Engineer: Which surface does the nanobody cover?

Analyst: A patch of helices and loops in the C-terminal half of a GNAT family N-acetyltransferase from Acidithiobacillus. Structures and outcomes here are all computed, with no affinity measured.

Engineer: The target sequence is MHFAFAPLCRKQPRDNFQCGEAELERWIKEKALQQQKKGLSRTFALLDDEHPEVMVGFYSLSADSLSPSVFPDQFSHQYPSQYPIPAIRLVRLARHNEYKGKRIGGLLLIDALKCSVDSSKKIGVAVIVVDAKTFTAKNFYQRYGFRIFPDNSMMLWMRIKDAELTLAPITETPAL

The starting nanobody, our first reference, is EVQLVESGGGLVQAGGSLRLSCVASGIDLEDHTLAWYRQPPGNERDWVATIIPELTFYADSVKGRFTVSRDNAKNTLYLQMNSLEPEDTATYYCWDLKNQIWGQGTLVTVSS

Folding the sequences together gives this model.
Amino acid sequence: MHFAFAPLCRKQPRDNFQCGEAELERWIKEKALQQQKKGLSRTFALLDDEHPEVMVGFYSLSADSLSPSVFPDQFSHQYPSQYPIPAIRLVRLARHNEYKGKRIGGLLLIDALKCSVDSSKKIGVAVIVVDAKTFTAKNFYQRYGFRIFPDNSMMLWMRIKDAELTLAPITETPAL
Amino acid sequence: EVQLVESGGGLVQAGGSLRLSCVASGIDLEDHTLAWYRQPPGNERDWVATIIPELTFYADSVKGRFTVSRDNAKNTLYLQMNSLEPEDTATYYCWDLKNQIWGQGTLVTVSS
Repeated sequence: MHFAFAPLCRKQPRDNFQCGEAELERWIKEKALQQQKKGLSRTFALLDDEHPEVMVGFYSLSADSLSPSVFPDQFSHQYPSQYPIPAIRLVRLARHNEYKGKRIGGLLLIDALKCSVDSSKKIGVAVIVVDAKTFTAKNFYQRYGFRIFPDNSMMLWMRIKDAELTLAPITETPAL
Repeated sequence: EVQLVESGGGLVQAGGSLRLSCVASGIDLEDHTLAWYRQPPGNERDWVATIIPELTFYADSVKGRFTVSRDNAKNTLYLQMNSLEPEDTATYYCWDLKNQIWGQGTLVTVSS
């Protein structure tokens, strides 16, 4: 298998995407390109050279900002109390059912983190944030080093500089 | 107190092998994302390898020669270094992403 990431475009095979989540399936088919054209999100597809008729997975990023008050005190004390913390939000991450058990979720997350670190070299971004819809998703993000917020255990974050130290140096999609 | 302690460094001839250990105390490393870095004398720290729960990744300069593994029962991260070259001479550090801590480092010297 030879996987490659690419920005979402009209030519990619989206119509038969199946991940087991109807909202995500409908969104990638019907909304993702429209929202990208409007500047609401940026979506990146994972493709398999051996199976060009299938989108292996995707992730989407958006800009966000958060009050310092939602973070742990040790982190927030670095900033003025009313200074919005600039963030990149991982709004969606999904893999095709036929690639279950091939660790595609990890590849998607690593690329999303690398993309976020690269973006932070051009604009101010301090953290990456994600909302977990299920405990399975929460556990997945925690295994990759995301931390929960003190007052919302289903929302998670990571410092950009920690992603840069750990995951962003990874330069190639691994063979699975 | 939370600590990472590297060991296993030393002097080795070119072409030789060493195994580095990074032992954690005060935390459990199981399923942590961890990295090895190295700092050659007079230079910046360079990334060597990252291990996540499911995958390992290596810098191009060490690929095929170095292997990262973990032993959860011993709470230890390993770096197996084979076919060592003089340019591998450095202080080697482990990093734990979750707790945002470095170890103290262990010096590896490769002589020609």

Numbering is sequential along each chain. The first trial is P53I+E54L+F57Y, in CDR2. Binder Pro53 rests on target Arg143, Glu54 salt-bridges Arg143 and hydrogen-bonds to Arg103 and Tyr144, and Phe57 covers Ile110, Ile170 and Pro174.

Analyst: The modelled interaction gets much weaker, with no reliable pose. Losing an acid beside the target's arginines may contribute.

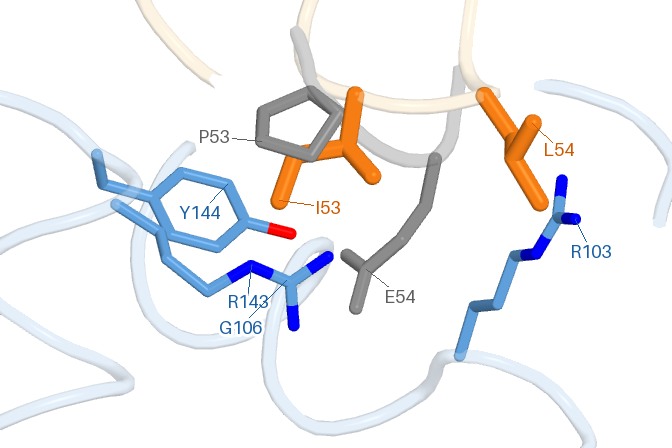
E54L and P53I on the earlier pose near target Arg103, Arg143 and Tyr144, with old side chains gray, new ones orange and target residues blue. Dashes in these pictures mark polar contacts in a single prediction; the text goes by what most predictions agree on, which may be fewer bonds.

Engineer: What about D31N+P53G+L97N? Binder Asp31 grazes target Arg143, Pro53 leans on it, and CDR3's Leu97 contacts Gly145, Asp162 and Thr166.

Analyst: That is predicted to strengthen binding greatly and becomes the reference. The nanobody shifts: Asn31 meets target Gln142 and Arg143, Gly53 hydrogen-bonds backbone to backbone with Arg143, and Asn97 bonds to Thr166. Glycine plausibly helps by supplying the backbone NH that proline lacks, though no replacement is isolated.

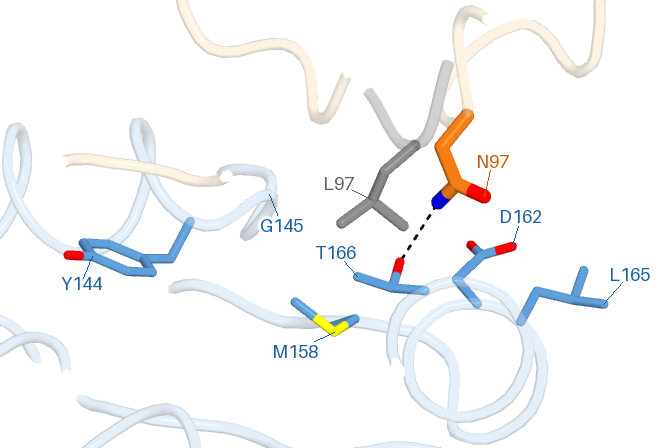
L97N beside target Gly145, Asp162 and Thr166.

Engineer: And T33V+G53F+Y58K? Binder Gly53 has that backbone bond, while Thr33 and Tyr58 only brush target Thr166 and Glu172, respectively.

Analyst: Predicted binding falls sharply. Phe53 lies against target Arg143 and Tyr144 without the bond, Val33 reaches Pro169, and Lys58 finds no lasting partner. The ring may force the accompanying shift in pose.

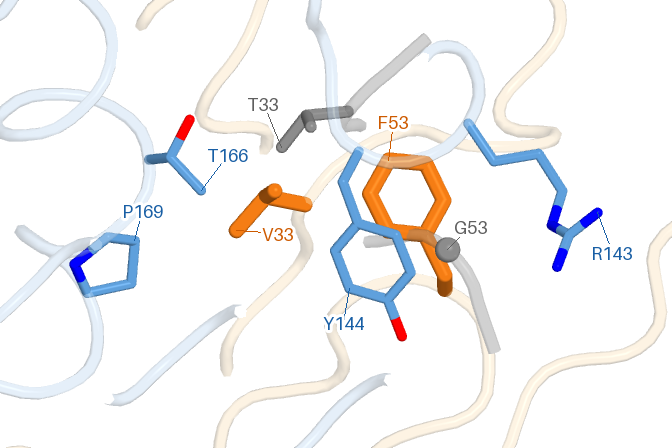
G53F and T33V with target Arg143, Tyr144 and Pro169.

Engineer: Next is I52V+G53N+Y58F. Binder Ile52 sits against target Ile110 and Tyr144, Gly53 bonds to Arg143, and Tyr58 skims Glu172.

Analyst: The modelled interaction is far weaker. Asn53 bonds to target Arg143's backbone, but the pose moves, Val52 keeps only Tyr144, and Phe58 makes no stable contact. Binder position 53 may have little room.

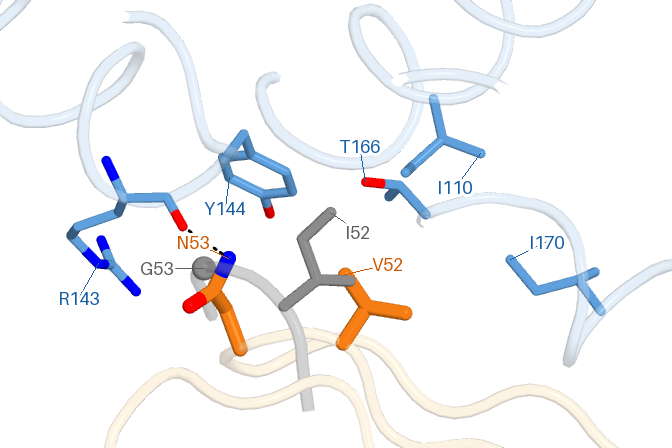
I52V and G53N near target Ile110, Arg143 and Tyr144.

Engineer: How does I52V+E54I+Q100I fare? Binder Ile52 touches target Ile110 and Tyr144, Glu54 engages Arg103, Arg143 and Tyr144, and CDR3's Gln100 hardly reaches Leu165.

Analyst: It is predicted to weaken binding severely, leaving no dependable pose. I suspect the missing acid again.

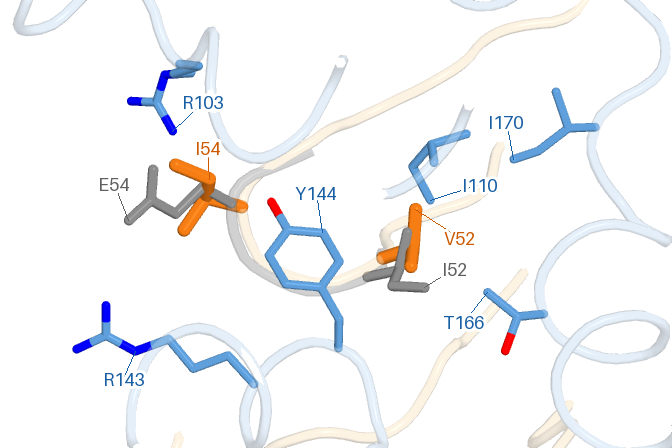
E54I and I52V near target Arg103, Ile110, Arg143 and Tyr144.

Engineer: And I52V alone, shortening the side chain against target Ile110 and Tyr144?

Analyst: Predicted binding is essentially unchanged, so the reference stays. Valine keeps those contacts, suggesting that the other replacements drove the preceding losses.

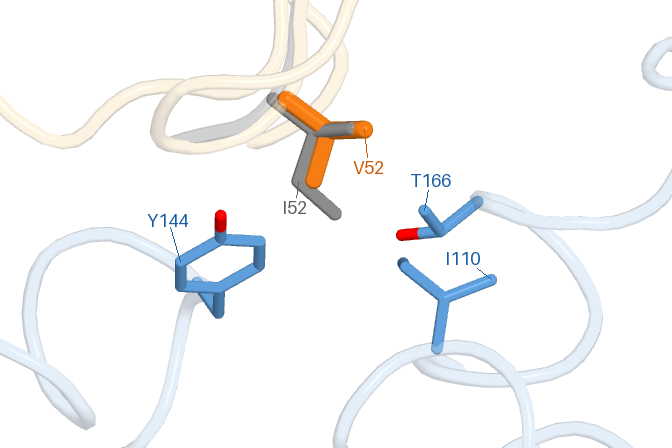
I52V beside target Ile110 and Tyr144.

Engineer: What does F57D do? The binder's ring covers target Ile110, Ile170 and Pro174.

Analyst: The modelled interaction weakens dramatically. Asp57 scarcely reaches target Ile170, and the pose shifts, pulling framework Trp47 off Pro169 and Ile170. A short, charged group probably cannot substitute on this nonpolar patch.

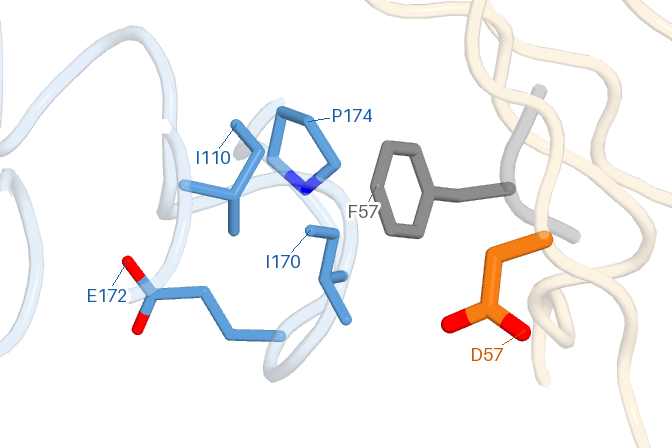
F57D with target Ile110, Ile170, Glu172 and Pro174.

Engineer: Consider N31V+G53T+L55N. Binder Asn31 touches target Gln142 and Arg143, Gly53 bonds to Arg143, and Leu55 nestles among Arg103, Gly106, Leu107, Tyr144 and Pro174.

Analyst: Predicted binding is much weaker, and no pose is convincing. Threonine may crowd the backbone bond, and asparagine may suit leucine's largely nonpolar niche poorly.

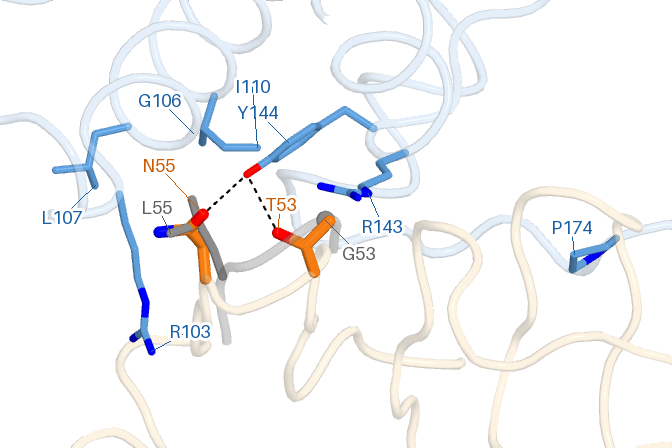
L55N and G53T near target Gly106, Leu107, Arg143 and Tyr144.

Engineer: What about L55D+F57S+N97L? Binder Leu55 fills that niche, Phe57 covers the neighboring patch, and Asn97 bonds to target Thr166.

Analyst: A large loss in predicted binding follows, without a settled pose. Stripping hydrophobic cover from both sites is a likely cause.

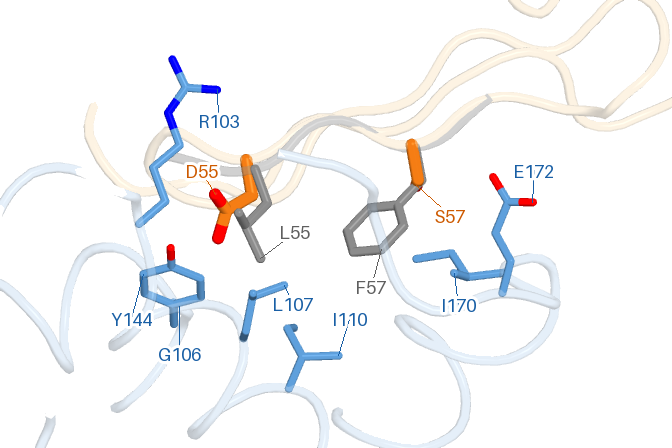
L55D and F57S on the earlier pose near target Leu107, Ile110 and Ile170.

Engineer: Then L34M+G53A+N97D? Binder Leu34, in CDR1, has no regular target partner, while Gly53 bonds to target Arg143 and Asn97 to Thr166.

Analyst: The modelled interaction gets far weaker, and its geometry is uncertain. Asp97 might repel target Asp162, or even alanine might crowd binder position 53.

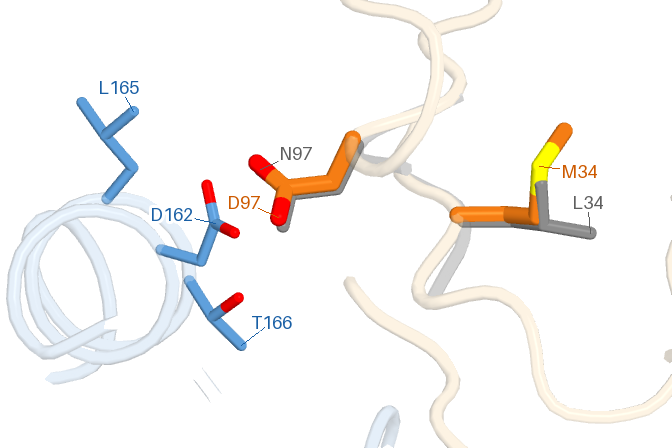
N97D and L34M on the earlier pose, with target Asp162, Leu165 and Thr166.

Engineer: And N31D+L55R+Q100M? Binder Asn31 meets target Gln142 and Arg143, Leu55 occupies its niche, and Gln100 grazes Leu165.

Analyst: These are predicted to weaken binding greatly, with no trustworthy pose. Arg55 would bring a bulky positive group beside target Arg103, which could explain it.

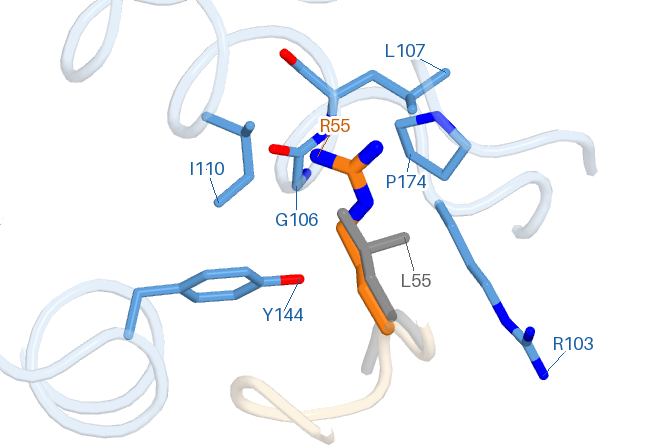
L55R on the earlier pose among target Arg103, Leu107 and Tyr144.

Engineer: Take N31L+E54D+Y58K. Binder Asn31 touches target Gln142 and Arg143, Glu54 engages Arg103, Arg143 and Tyr144, and Tyr58 brushes Glu172.

Analyst: The modelled interaction holds about level, and the reference stands. Leu31 keeps asparagine's partners, and Lys58 has none. Asp54 retains target Arg103 and the backbone bond to Tyr144 but loses the salt bridge, so that particular pairing seems dispensable.

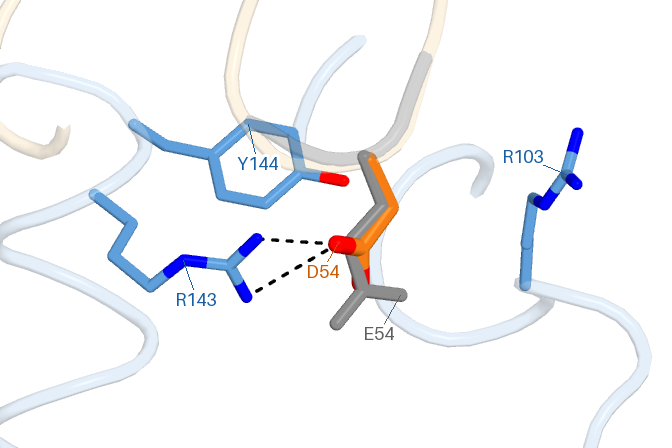
E54D with target Arg103, Arg143 and Tyr144.

Engineer: How about T33L+L55N+T56I? Binder Thr33 and Thr56 lightly touch target Thr166 and Pro174, respectively, and Leu55 sits in its niche.

Analyst: Predicted binding drops steeply, and no clear pose emerges. Every Leu55 substitution so far accompanies such a loss, which implicates it without isolating it.

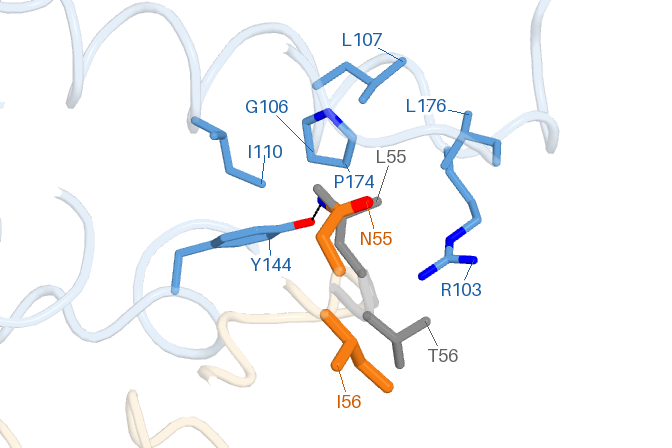
L55N and T56I near target Leu107, Tyr144 and Pro174.

Engineer: And T33P+E54D+Q100R? Binder Thr33 skims target Thr166, Glu54 engages Arg103, Arg143 and Tyr144, and Gln100 skims Leu165.

Analyst: The modelled interaction gets stronger, making this the reference. Pro33 rests on target Gly145, and Asp54 keeps glutamate's contacts, this time including the salt bridge. Arg100 lies against target Leu165 and pairs with Asp162, despite nearby positive Arg159. That pairing may help seat CDR3, since binder Asn97 also gains contacts, but the credit cannot be divided.

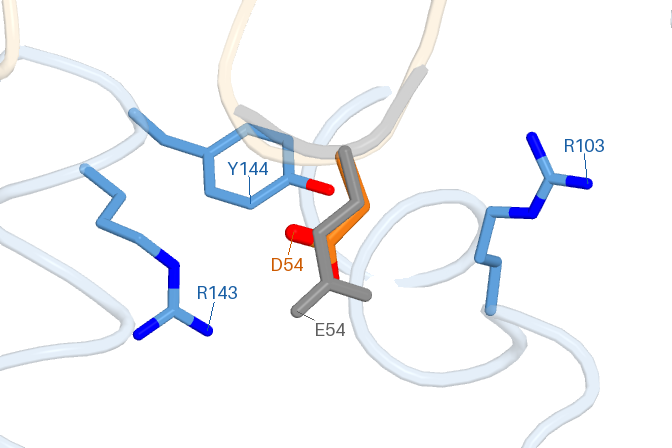
E54D beside target Arg103, Arg143 and Tyr144.

Engineer: What about L34M alone? Binder Leu34 has no consistent contact with the target.

Analyst: It is predicted to strengthen binding and is carried forward. Met34 has no direct partner either, but binder Glu30 now meets target Arg143, Pro33 meets Tyr144, and Lys98 meets Gly145. Internal repacking may adjust the loops. Its earlier poor showing probably reflects G53A or N97D.

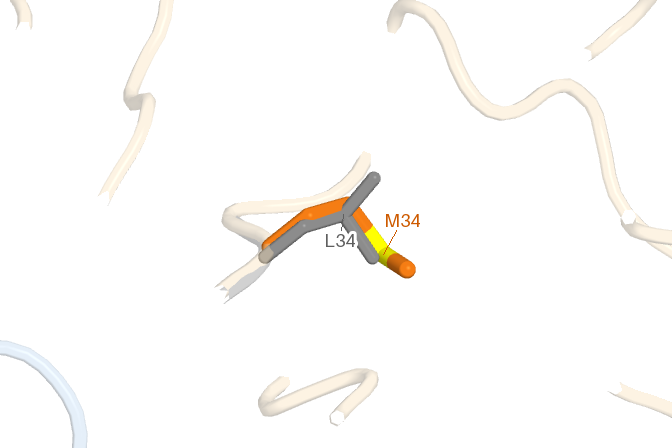
L34M, with no target residue close enough to draw.

Engineer: And G53P+N97L+R100Q? Binder Gly53 bonds to target Arg143, Asn97 bonds to Asp162 and Thr166, and Arg100 pairs with Asp162.

Analyst: Restoring these starting residues makes the modelled interaction much weaker. Pro53 touches target Arg143, Leu97 spreads over Gly145, Met158, Asp162 and Thr166, and Gln100 hydrogen-bonds to Asp162. The added packing apparently cannot repay the lost backbone bonds and salt bridge.

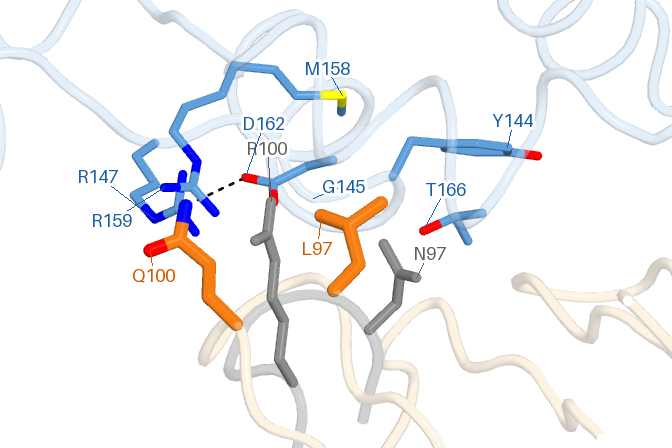
N97L and R100Q near target Arg159, Asp162 and Thr166.

Engineer: Which design is best overall?

Analyst: The one carrying D31N+T33P+L34M+P53G+E54D+L97N+Q100R, with a confidently modelled interface and far stronger predicted binding than the start. Its sequence is EVQLVESGGGLVQAGGSLRLSCVASGIDLENHPMAWYRQPPGNERDWVATIIGDLTFYADSVKGRFTVSRDNAKNTLYLQMNSLEPEDTATYYCWDNKNRIWGQGTLVTVSS

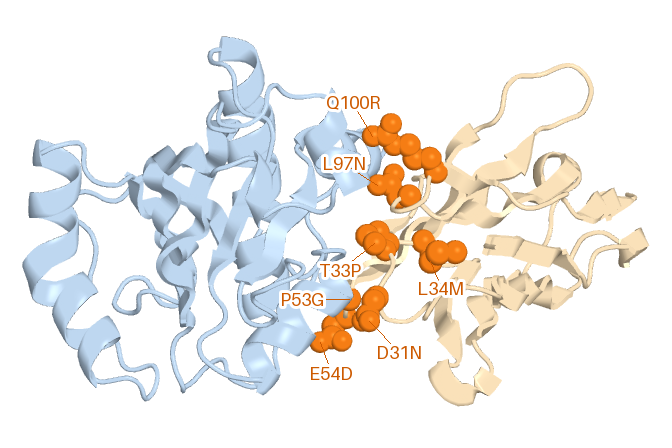
The final complex, with the target pale blue, the binder pale orange and changed side chains as orange spheres.

Engineer: So what does this target want from a binder?

Analyst: The predictions favor a hydrophobic CDR2: Leu55 by target Leu107 and Tyr144, Phe57 on Ile170 and Pro174, and isoleucine or valine at binder position 52 against Ile110. Framework Trp47 extends that cover. They also favor Gly53 against target Arg143's backbone and an acid at binder position 54 near Arg103. In CDR3, they prefer Asn97 bonding to target Thr166 and Arg100 pairing with Asp162, while Met34 seems to support CDR1 indirectly.

They disfavor polar or charged replacements at binder positions 55 and 57, anything larger than glycine at 53, and hydrophobics at 54. Only F57D, I52V and L34M appear alone, so the other preferences are inferred from combinations and contacts.